The target, a methyltransferase from Bacillaceae: MAEKNYDKQLNIETGPERNIKPFLNYYPYEPTPYPVLEQLAKNIELKPSDHVVDYGCGKGRLLFYLNAVFGVNARGIEMDDHLYFLAEKNRLHYLQHRPKSKYQIQFFCMHAEKYIVQPIDNKFYFFNPFSVPIFIKVFNNIMESLEQFDREVDLIFYYPSIEYLSFLENRTIFQLTKEIKIEGEFEHNPNERILIYSYR

The starting design, a 73-residue minibinder: MDITDAQYRVLIMILIRIDEEGRRDAKILLNLYGIDESERWLDKEFEESFKDDPEMRRKYAEAKEFIEEFRKQ

In silico complex, binder last:
Amino acid sequence: MAEKNYDKQLNIETGPERNIKPFLNYYPYEPTPYPVLEQLAKNIELKPSDHVVDYGCGKGRLLFYLNAVFGVNARGIEMDDHLYFLAEKNRLHYLQHRPKSKYQIQFFCMHAEKYIVQPIDNKFYFFNPFSVPIFIKVFNNIMESLEQFDREVDLIFYYPSIEYLSFLENRTIFQLTKEIKIEGEFEHNPNERILIYSYR
Amino acid sequence: MDITDAQYRVLIMILIRIDEEGRRDAKILLNLYGIDESERWLDKEFEESFKDDPEMRRKYAEAKEFIEEFRKQ
């Protein structure tokens, strides 16, 4: 019910997909549920000047939602060319009702570890998109950007993997600054939470 | 903000799909980015990438006709 209502309000389609080719170390397409996005939005402060990168963005749901609620700039990274095509179609439909956002949302069809982090990118979203070796490469790219263009950033994890957290806690200077337990879900599955790791 | 080559390819494929969904998406694209600019993108990609492909030549011709019809509205 809520899933179809939000897709309709945003003029997009982010339902399930079959026939997505598997790729080693990348996990299957699954959009962040809208109830999770609602709880993220209630507990995070985003501004139009923020630039969100969604690693493994699928059909783009997270980025359209955050642009609609906060006016953020958005970059989606998706390696599957079919999902990438569907995200670009969603962008056209989304923009039909929101022409002011026409340059705010971009998608890139590429492996996440090859994305060159831009100096303005400051919010990085992960919904368990790939294995920890790929995540470490992505993290190192973020750190290279920070070495060149020091700035405050947040790493945002929905459904965080134990391996990701072990790396962050034991090998990085990022600090856990927020935990958002997903109401109605966390009681049954402690992975149903959002963790925010920050660099200041 | 510049559109990447991959985005151009996706937008070109939308422009040259002449079914009902493709026509709707093409109208949205033309209104959003401008008819002249979208046509320049199409012409550039055709010349650089697929002018020697007979099937793509036919699709390109259909897209040009669609753009002309849209321009007259």
């Amino acid at each position: 019910m809520a899933e179809k209502n939000y897709d309709k309000q945003l003029n997009i389609e982010t339902g399930p997909e079959r026939n997505i080719k598997p790729f080693l170390n990348y996990y299957p397409y699954e959009p962040t549920p809208y109830p999770v996005l609602e709880q993220l939005a209630k507990n995070i402060e985003l501004k139009p000047s923020d630039h969100v990168v969604d690693y493994g963005c699928g059909k783009g749901r997270l980025l359209f939602y955050l642009n609609a609620v906060f006016g953020v700039n958005a970059r989606g990274i998706e390696m599957d060319d079919h999902l990438y095509f569907l995200a670009e179609k969603n962008r056209l439909h989304y923009l039909q009702h929101r022409p002011k956002s026409k340059y705010q949302i971009q998608f890139f069809c590429m492996h996440a570890e090859k994305y060159i982090v831009q100096p303005i990118d400051n919010k990085f979203y992960f919904f368990n998109p790939f294995s920890v070796p790929i995540f470490i490469k992505v993290f190192n790219n973020i750190m290279e950007s920070l070495e060149q263009f020091d700035r405050e950033v947040d790493l945002i994890f929905y459904y965080p993997s134990i391996e990701y957290l072990s790396f962050l806690e034991n090998r990085t200077i990022f600090q856990l600054t927020k935990e958002i337990k997903i109401e109605g879900e966390f009681e049954h599955n402690p992975n149903e939470r959002i963790l925010i790791y920050s660099y200041r | 903000m510049d559109i990447t080559d991959a985005q151009y390819r996706v937008l070109i494929m939308i422009l040259i799909r002449i079914d009902e969904e493709g026509r709707r998406d093409a109208k949205i694209l033309l209104n959003l980015y401008g008819i002249d600019e979208s046509e320049r993108w199409l012409d550039k990609e055709f010349e650089e990438s697929f002018k020697d492909d007979p099937e793509m030549r036919r699709k390109y011709a259909e897209a040009k006709e669609f753009i002309e019809e849209f321009r007259k509205q």

The site lay mainly along a target helix bearing Tyr84, Phe85, Glu88, Lys89, Arg91, Leu92, His93, Leu95 and Gln96. Beside it were the loop residues Pro99, Lys102 and Tyr103 and the strand residues Phe108 and Cys109. The binder met this surface chiefly with its first two helices. All structures and effects on binding described here were computed, not measured. Each mutant was built from, and compared with, the best design so far, called the baseline.

The first mutation, D25N, changed a residue in the binder's second helix. Asp25 formed a salt bridge with target Lys89 and lay against target His93, to which it also hydrogen bonded. Predicted binding was weaker, and the mutant could not be placed reliably on the target. Asparagine keeps the shape of aspartate but lacks its charge, so the attraction to Lys89 probably mattered.

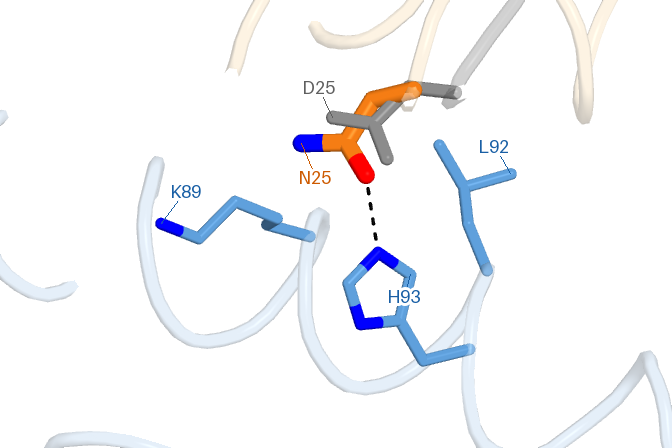
D25N near target Lys89, Leu92 and His93, with the old side chain gray, the new one orange and target residues blue. These views use one predicted model apiece and draw its polar contacts as dashes; only those that persist from model to model count as bonds in the text.

One turn along, I28V shortened binder Ile28, which rested against target Leu92 and Gln96. The mutant scored below the baseline, with an uncertain binding mode. Valine is only one carbon smaller, but that may have left it short of Leu92.

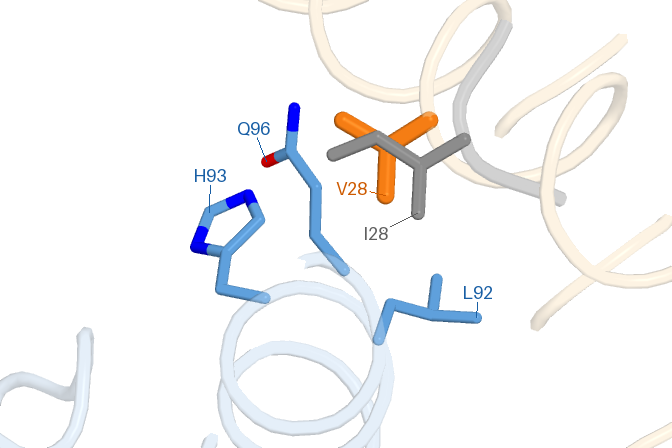
I28V beside target Leu92, His93 and Gln96.

V10I and L32K came together. In the binder's first helix, Val10 nestled among target Tyr84, Phe85 and Glu88. In its second, Leu32 contacted target Leu95, Pro99 and Lys102, with a backbone hydrogen bond to that lysine. The modelled interaction got weaker, and no dependable complex emerged. Isoleucine may have crowded the aromatic rings, or lysine may have suited a greasy patch beside another lysine poorly. The two effects could not be separated.

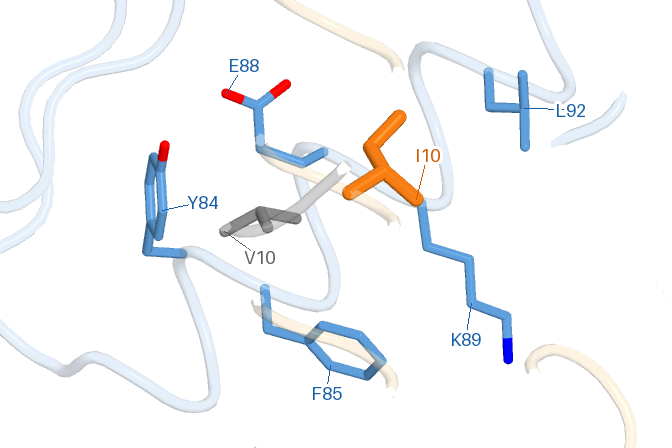
V10I with target Tyr84, Phe85, Glu88, Lys89 and Leu92.

L11Y put an aromatic ring in place of binder Leu11, a first-helix residue touching target Leu92. Predicted binding became much stronger, and this mutant became the baseline. Tyr11 kept the Leu92 contact and added a hydrogen bond to target Arg91, while binder Tyr33 settled against target Lys102. The larger side chain probably filled this part of the interface more fully.

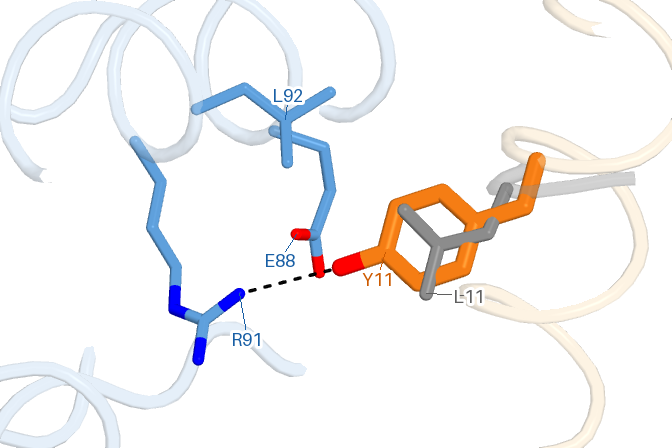
L11Y beside target Glu88, Arg91 and Leu92.

The next mutant combined V10I, R17M, I28K and Y33D. Binder Val10 sat against target Tyr84, Phe85 and Glu88, and Arg17 lay near the like-charged target Lys89. Binder Ile28 touched target Leu92, His93 and Gln96, while Tyr33 hydrogen bonded to target Arg91 and leaned on Lys102. The set was predicted to be strongly deleterious, and its placement was unreliable. Any relief of repulsion at position 17 may have been outweighed by putting charges on two packing positions.

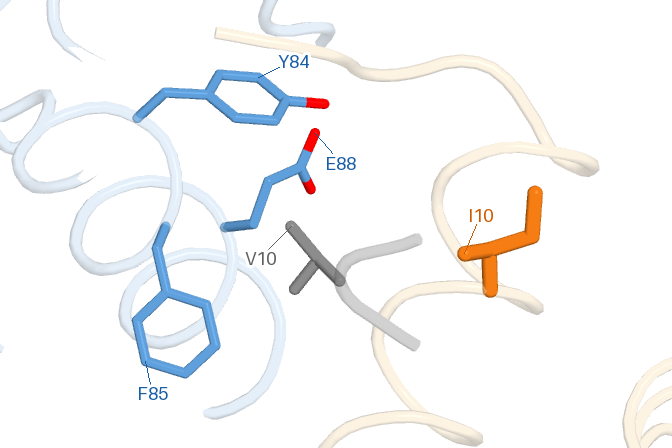
V10I near target Tyr84, Phe85 and Glu88, with the mutant laid onto the earlier design's pose.

Y11F removed the hydroxyl from binder Tyr11, which hydrogen bonded to target Arg91 and contacted Leu92. The mutant scored above the baseline and replaced it. Phe11 stayed against Leu92 without the hydrogen bond, and binder Leu32 traded its packing against target Lys102 for contact with Leu92. This suggested that the earlier gain from tyrosine owed more to the ring than to the hydroxyl.

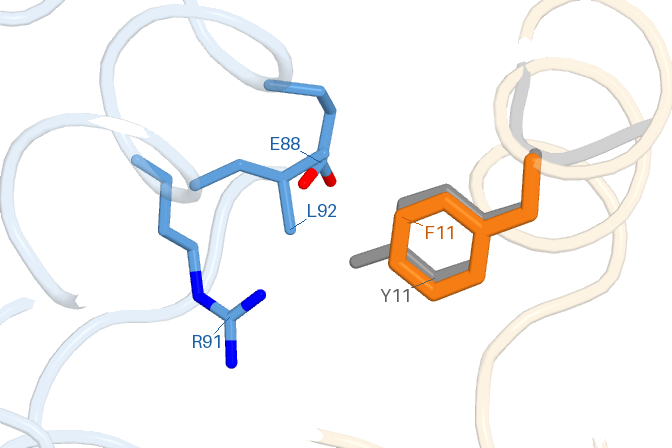
Y11F beside target Glu88, Arg91 and Leu92.

At the same position, F11V exchanged the ring lying against target Leu92 for a small branched side chain. The modelled interaction got much weaker, with no trustworthy bound arrangement. Since tyrosine and phenylalanine had both outdone leucine, the position seemed to need size and reach as well as hydrophobicity.

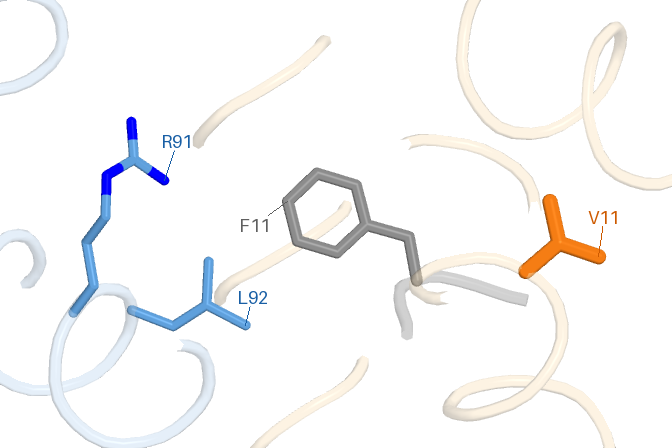
F11V near target Arg91 and Leu92, with the mutant laid onto the earlier design's pose.

I18G removed the side chain of binder Ile18, in the loop between the first two helices, which had no lasting contact with the target. The mutation was predicted to be beneficial and was carried forward. Gly18 made no steady contact either, so the interface offered no explanation. Glycine allows unusual backbone angles and may have eased the turn.

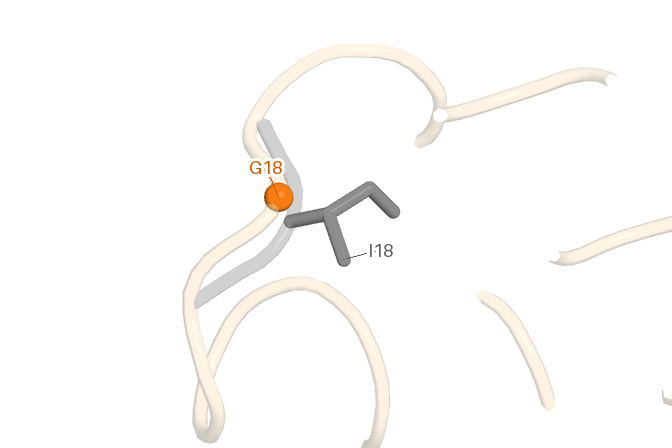
I18G, with no target residue close enough to be drawn.

Q7R altered binder Gln7 in the first helix. This residue made a backbone hydrogen bond with target Tyr84, and both touched and hydrogen bonded to target Glu88. Predicted binding was far weaker, and the mutant's position on the target was unclear. Although arginine might have paired with Glu88, it was perhaps too long for the space, or repelled by nearby target Arg91.

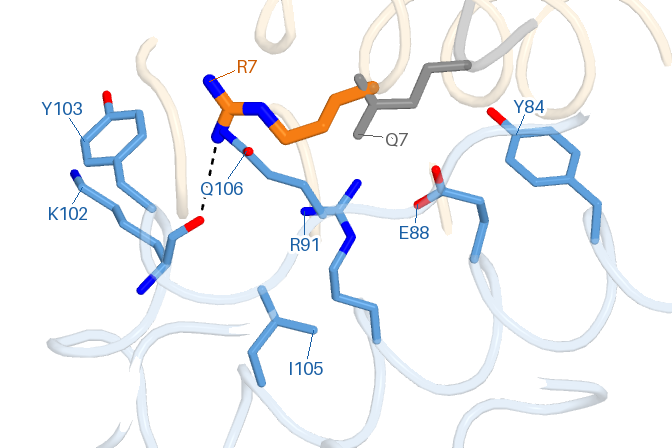
Q7R among target residues including Tyr84, Glu88, Arg91, Lys102 and Tyr103.

Y8F and E45R changed binder Tyr8 in the first helix and Glu45 in the third, neither of which consistently touched the target. The pair scored above the baseline and was kept. The new residues also stayed off the target, but contacts shifted elsewhere. Binder Leu29 met target Leu92, Leu32 regained its packing against target Lys102, and Tyr33 hydrogen bonded to that lysine's backbone. Binder Gln7 lost its hydrogen bond to Glu88, Phe11 eased away from Leu92, and Ile28 left His93. The binder may have settled differently, though neither mutation could be credited alone.

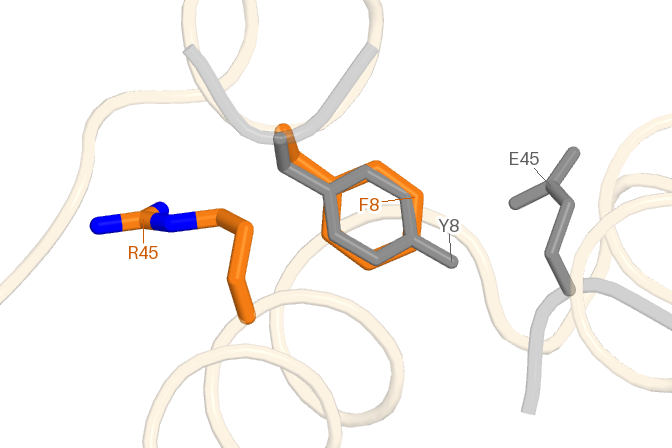
Y8F and E45R, with no target residue close enough to be drawn.

K27R swapped one positive residue for another at second-helix Lys27, which made no regular target contact. It was predicted to be neutral, and the baseline stood. Arg27 did not engage the target either, and although binder Gln7 recovered its hydrogen bond to target Glu88, this brought no clear gain.

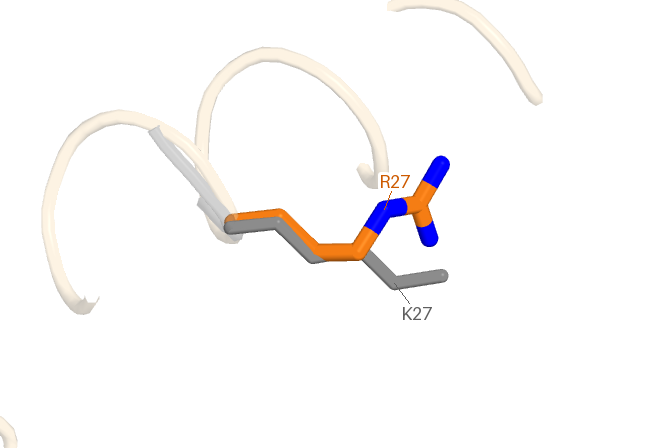
K27R, with no target residue close enough to be drawn.

S49N changed binder Ser49, a third-helix residue away from the interface. The mutant scored about level with the baseline and was not kept. Asn49 also lay clear of the target, which probably explained the indifference.

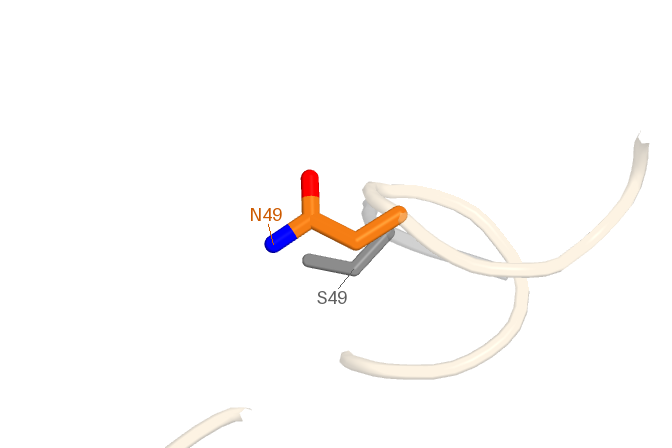
S49N, with no target residue close enough to be drawn.

T4S and Y33H were introduced together. Binder Thr4, in the N-terminal loop, touched target Phe108. Binder Tyr33 lay against target Lys102 and Tyr103 and hydrogen bonded to Arg91 and the Lys102 backbone. The modelled interaction got much weaker. Ser4 only grazed target Tyr84, and His33 only brushed Arg91. Binder Gln7 gained a hydrogen bond to target Glu88 but stopped packing against it. Losing tyrosine's reach and broad contacts was a plausible cause, although Y33H was not tested alone.

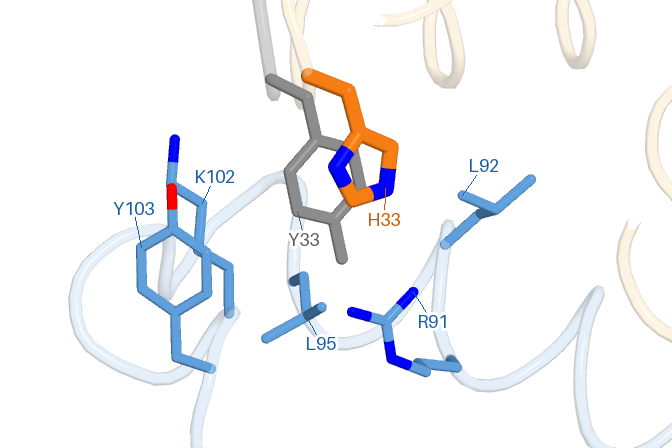
Y33H with target Arg91, Leu92, Leu95, Lys102 and Tyr103.

D25P returned to binder Asp25, with its salt bridge to target Lys89 and hydrogen bond to His93. The mutant scored far below the baseline and could not be docked with confidence. Proline can make neither side-chain interaction and, lacking a backbone NH, may also have distorted the second helix.

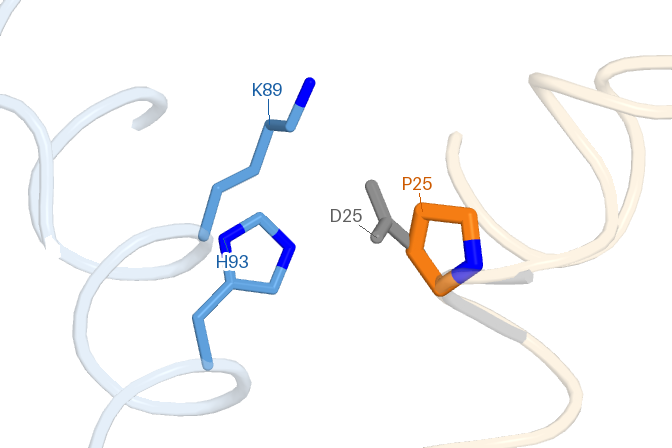
D25P near target Lys89 and His93, with the mutant laid onto the earlier design's pose.

E21D, I28Y, L32V and Y33N remodelled the binder's second helix. Glu21 had formed a salt bridge with target Lys89, and Ile28 had touched target Leu92 and Gln96. Leu32 had covered target Leu95, Pro99 and Lys102, while Tyr33 had spanned target Arg91, Lys102 and Tyr103. Predicted binding was much weaker. The shorter Asp21 lost the salt bridge, and Tyr28 lay against His93 and Gln96 but not Leu92. Val32 touched Leu92 and Leu95 and made a backbone hydrogen bond to Lys102, whereas Asn33 scarcely reached that lysine. Binder Ile14 gained contact with target Phe85, but Thr4 and Gln7 lost their hold, suggesting that the combined changes had shifted the whole binder.

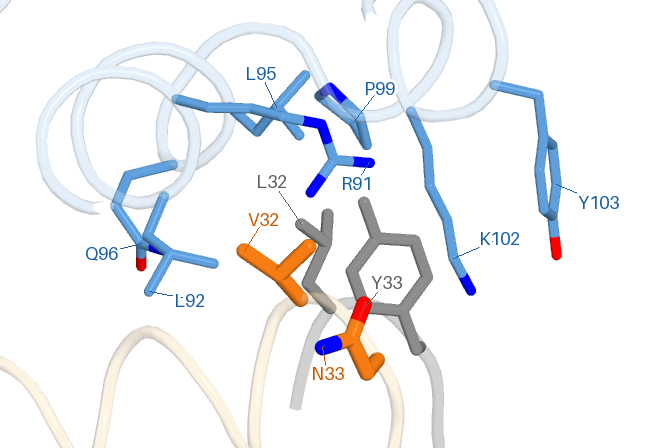
L32V and Y33N with target Arg91, Leu92, Leu95, Gln96, Pro99, Lys102 and Tyr103.

I14V and W41Y each reduced a side chain. Binder Ile14, in the first helix, lightly touched target Lys89 and Leu92, and third-helix Trp41 rested on target Tyr103. Together they were predicted to be strongly deleterious. Neither replacement held a target contact, and binder Thr4 and Gln7 again lost theirs with Phe108, Tyr84 and Glu88. One or both of the larger residues may have helped brace the helices against the site.

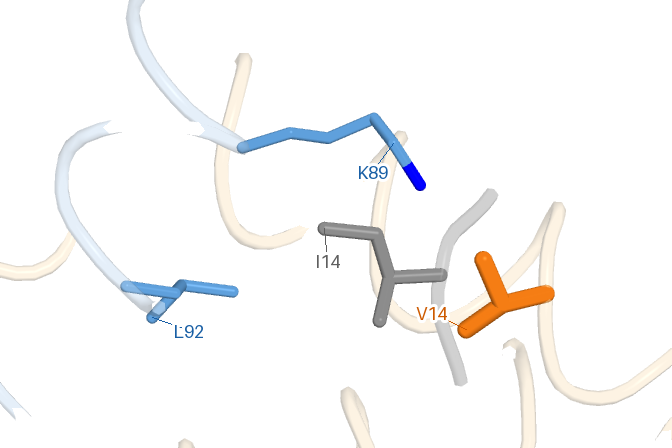
I14V near target Lys89 and Leu92.

Another mutant carried T4D, F11Y, R17K and S38V. Binder Thr4 touched target Phe108, and Phe11 by then only skimmed target Glu88 and Arg91. Arg17 in the first helix and Ser38 in the third had no persistent target partners. The modelled interaction got stronger, and all four mutations entered the baseline. Tyr11 restored the hydrogen bond to Arg91, Asp4 made only glancing contact with Tyr84 and Phe108, and Lys17 and Val38 stayed off the target. The hydrogen bond may have helped in this setting, but phenylalanine had earlier outscored tyrosine, and no mutation here was isolated.

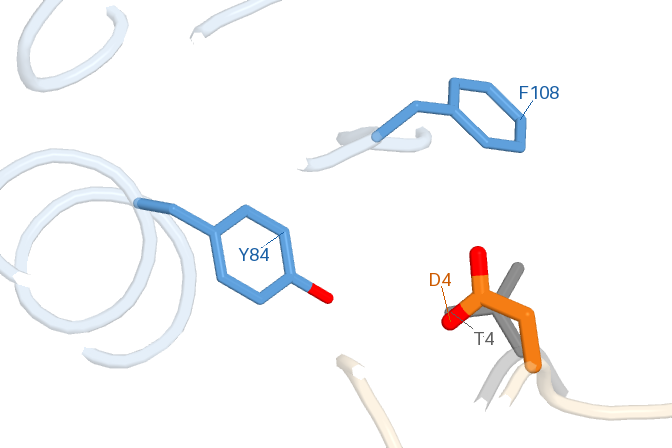
T4D near target Tyr84 and Phe108.

D25W placed a large ring at binder Asp25, which still paired with target Lys89 and both touched and hydrogen bonded to His93. The mutant scored below the baseline. Trp25 lay against both residues but made neither the salt bridge nor the hydrogen bond. As with asparagine and proline, the missing negative charge was a likely cause.

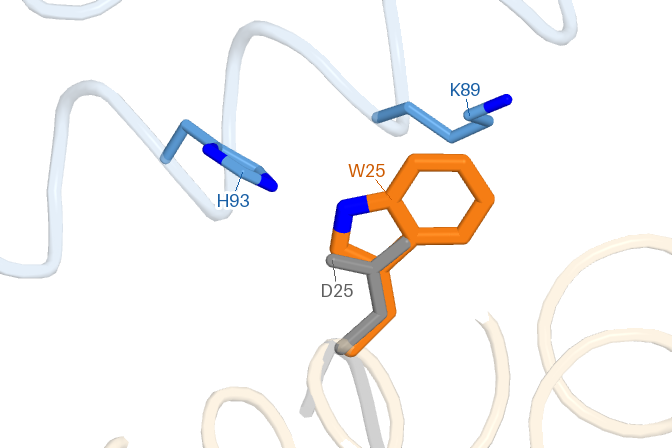
D25W beside target Lys89 and His93.

The best design overall therefore carried T4D, Y8F, L11Y, R17K, I18G, S38V and E45R. Its predicted binding was far stronger than that of the starting design, and its interface was modelled with confidence.

Its sequence: MDIDDAQFRVYIMILIKGDEEGRRDAKILLNLYGIDEVERWLDKRFEESFKDDPEMRRKYAEAKEFIEEFRKQ

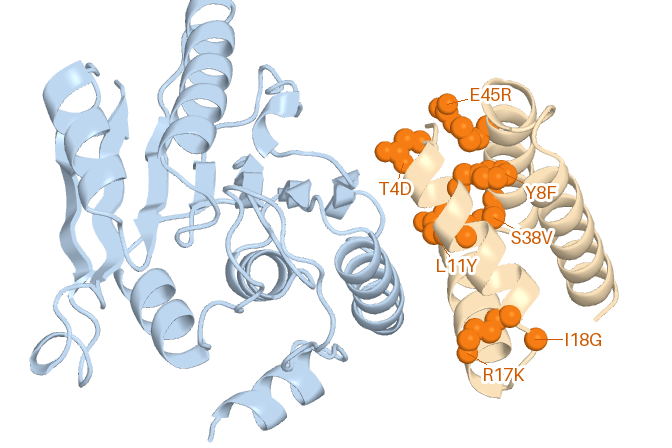
The final complex, with the target pale blue, the binder pale orange and side chains that differ from the start as orange spheres.

The predictions favored a binder that covered the target's hydrophobic patches and matched the polar groups around them. The clearest preferences were an aromatic ring at binder position 11, near target Arg91 and Leu92, and aspartate at 25, facing target Lys89 and His93. Either tyrosine or phenylalanine served at 11, depending on the background. Glutamine was preferred to arginine at 7, beside target Tyr84 and Glu88, and isoleucine to valine at 28, against Leu92 and Gln96.

The best design also kept Val10 against target Tyr84 and Phe85, Glu21 paired with Lys89, Leu29 on Leu92, Leu32 over Leu95 and Pro99, and Tyr33 reaching Arg91, Lys102 and Tyr103. Evidence for these was less direct, since Leu29 was never mutated and the others changed only in combinations. The predictions argued against removing the charge at 25, shrinking 11 or 28, and combinations that shortened or put charges on the other packing residues of the helices. They also favored some changes away from the interface, notably glycine at 18, for reasons the contacts did not reveal.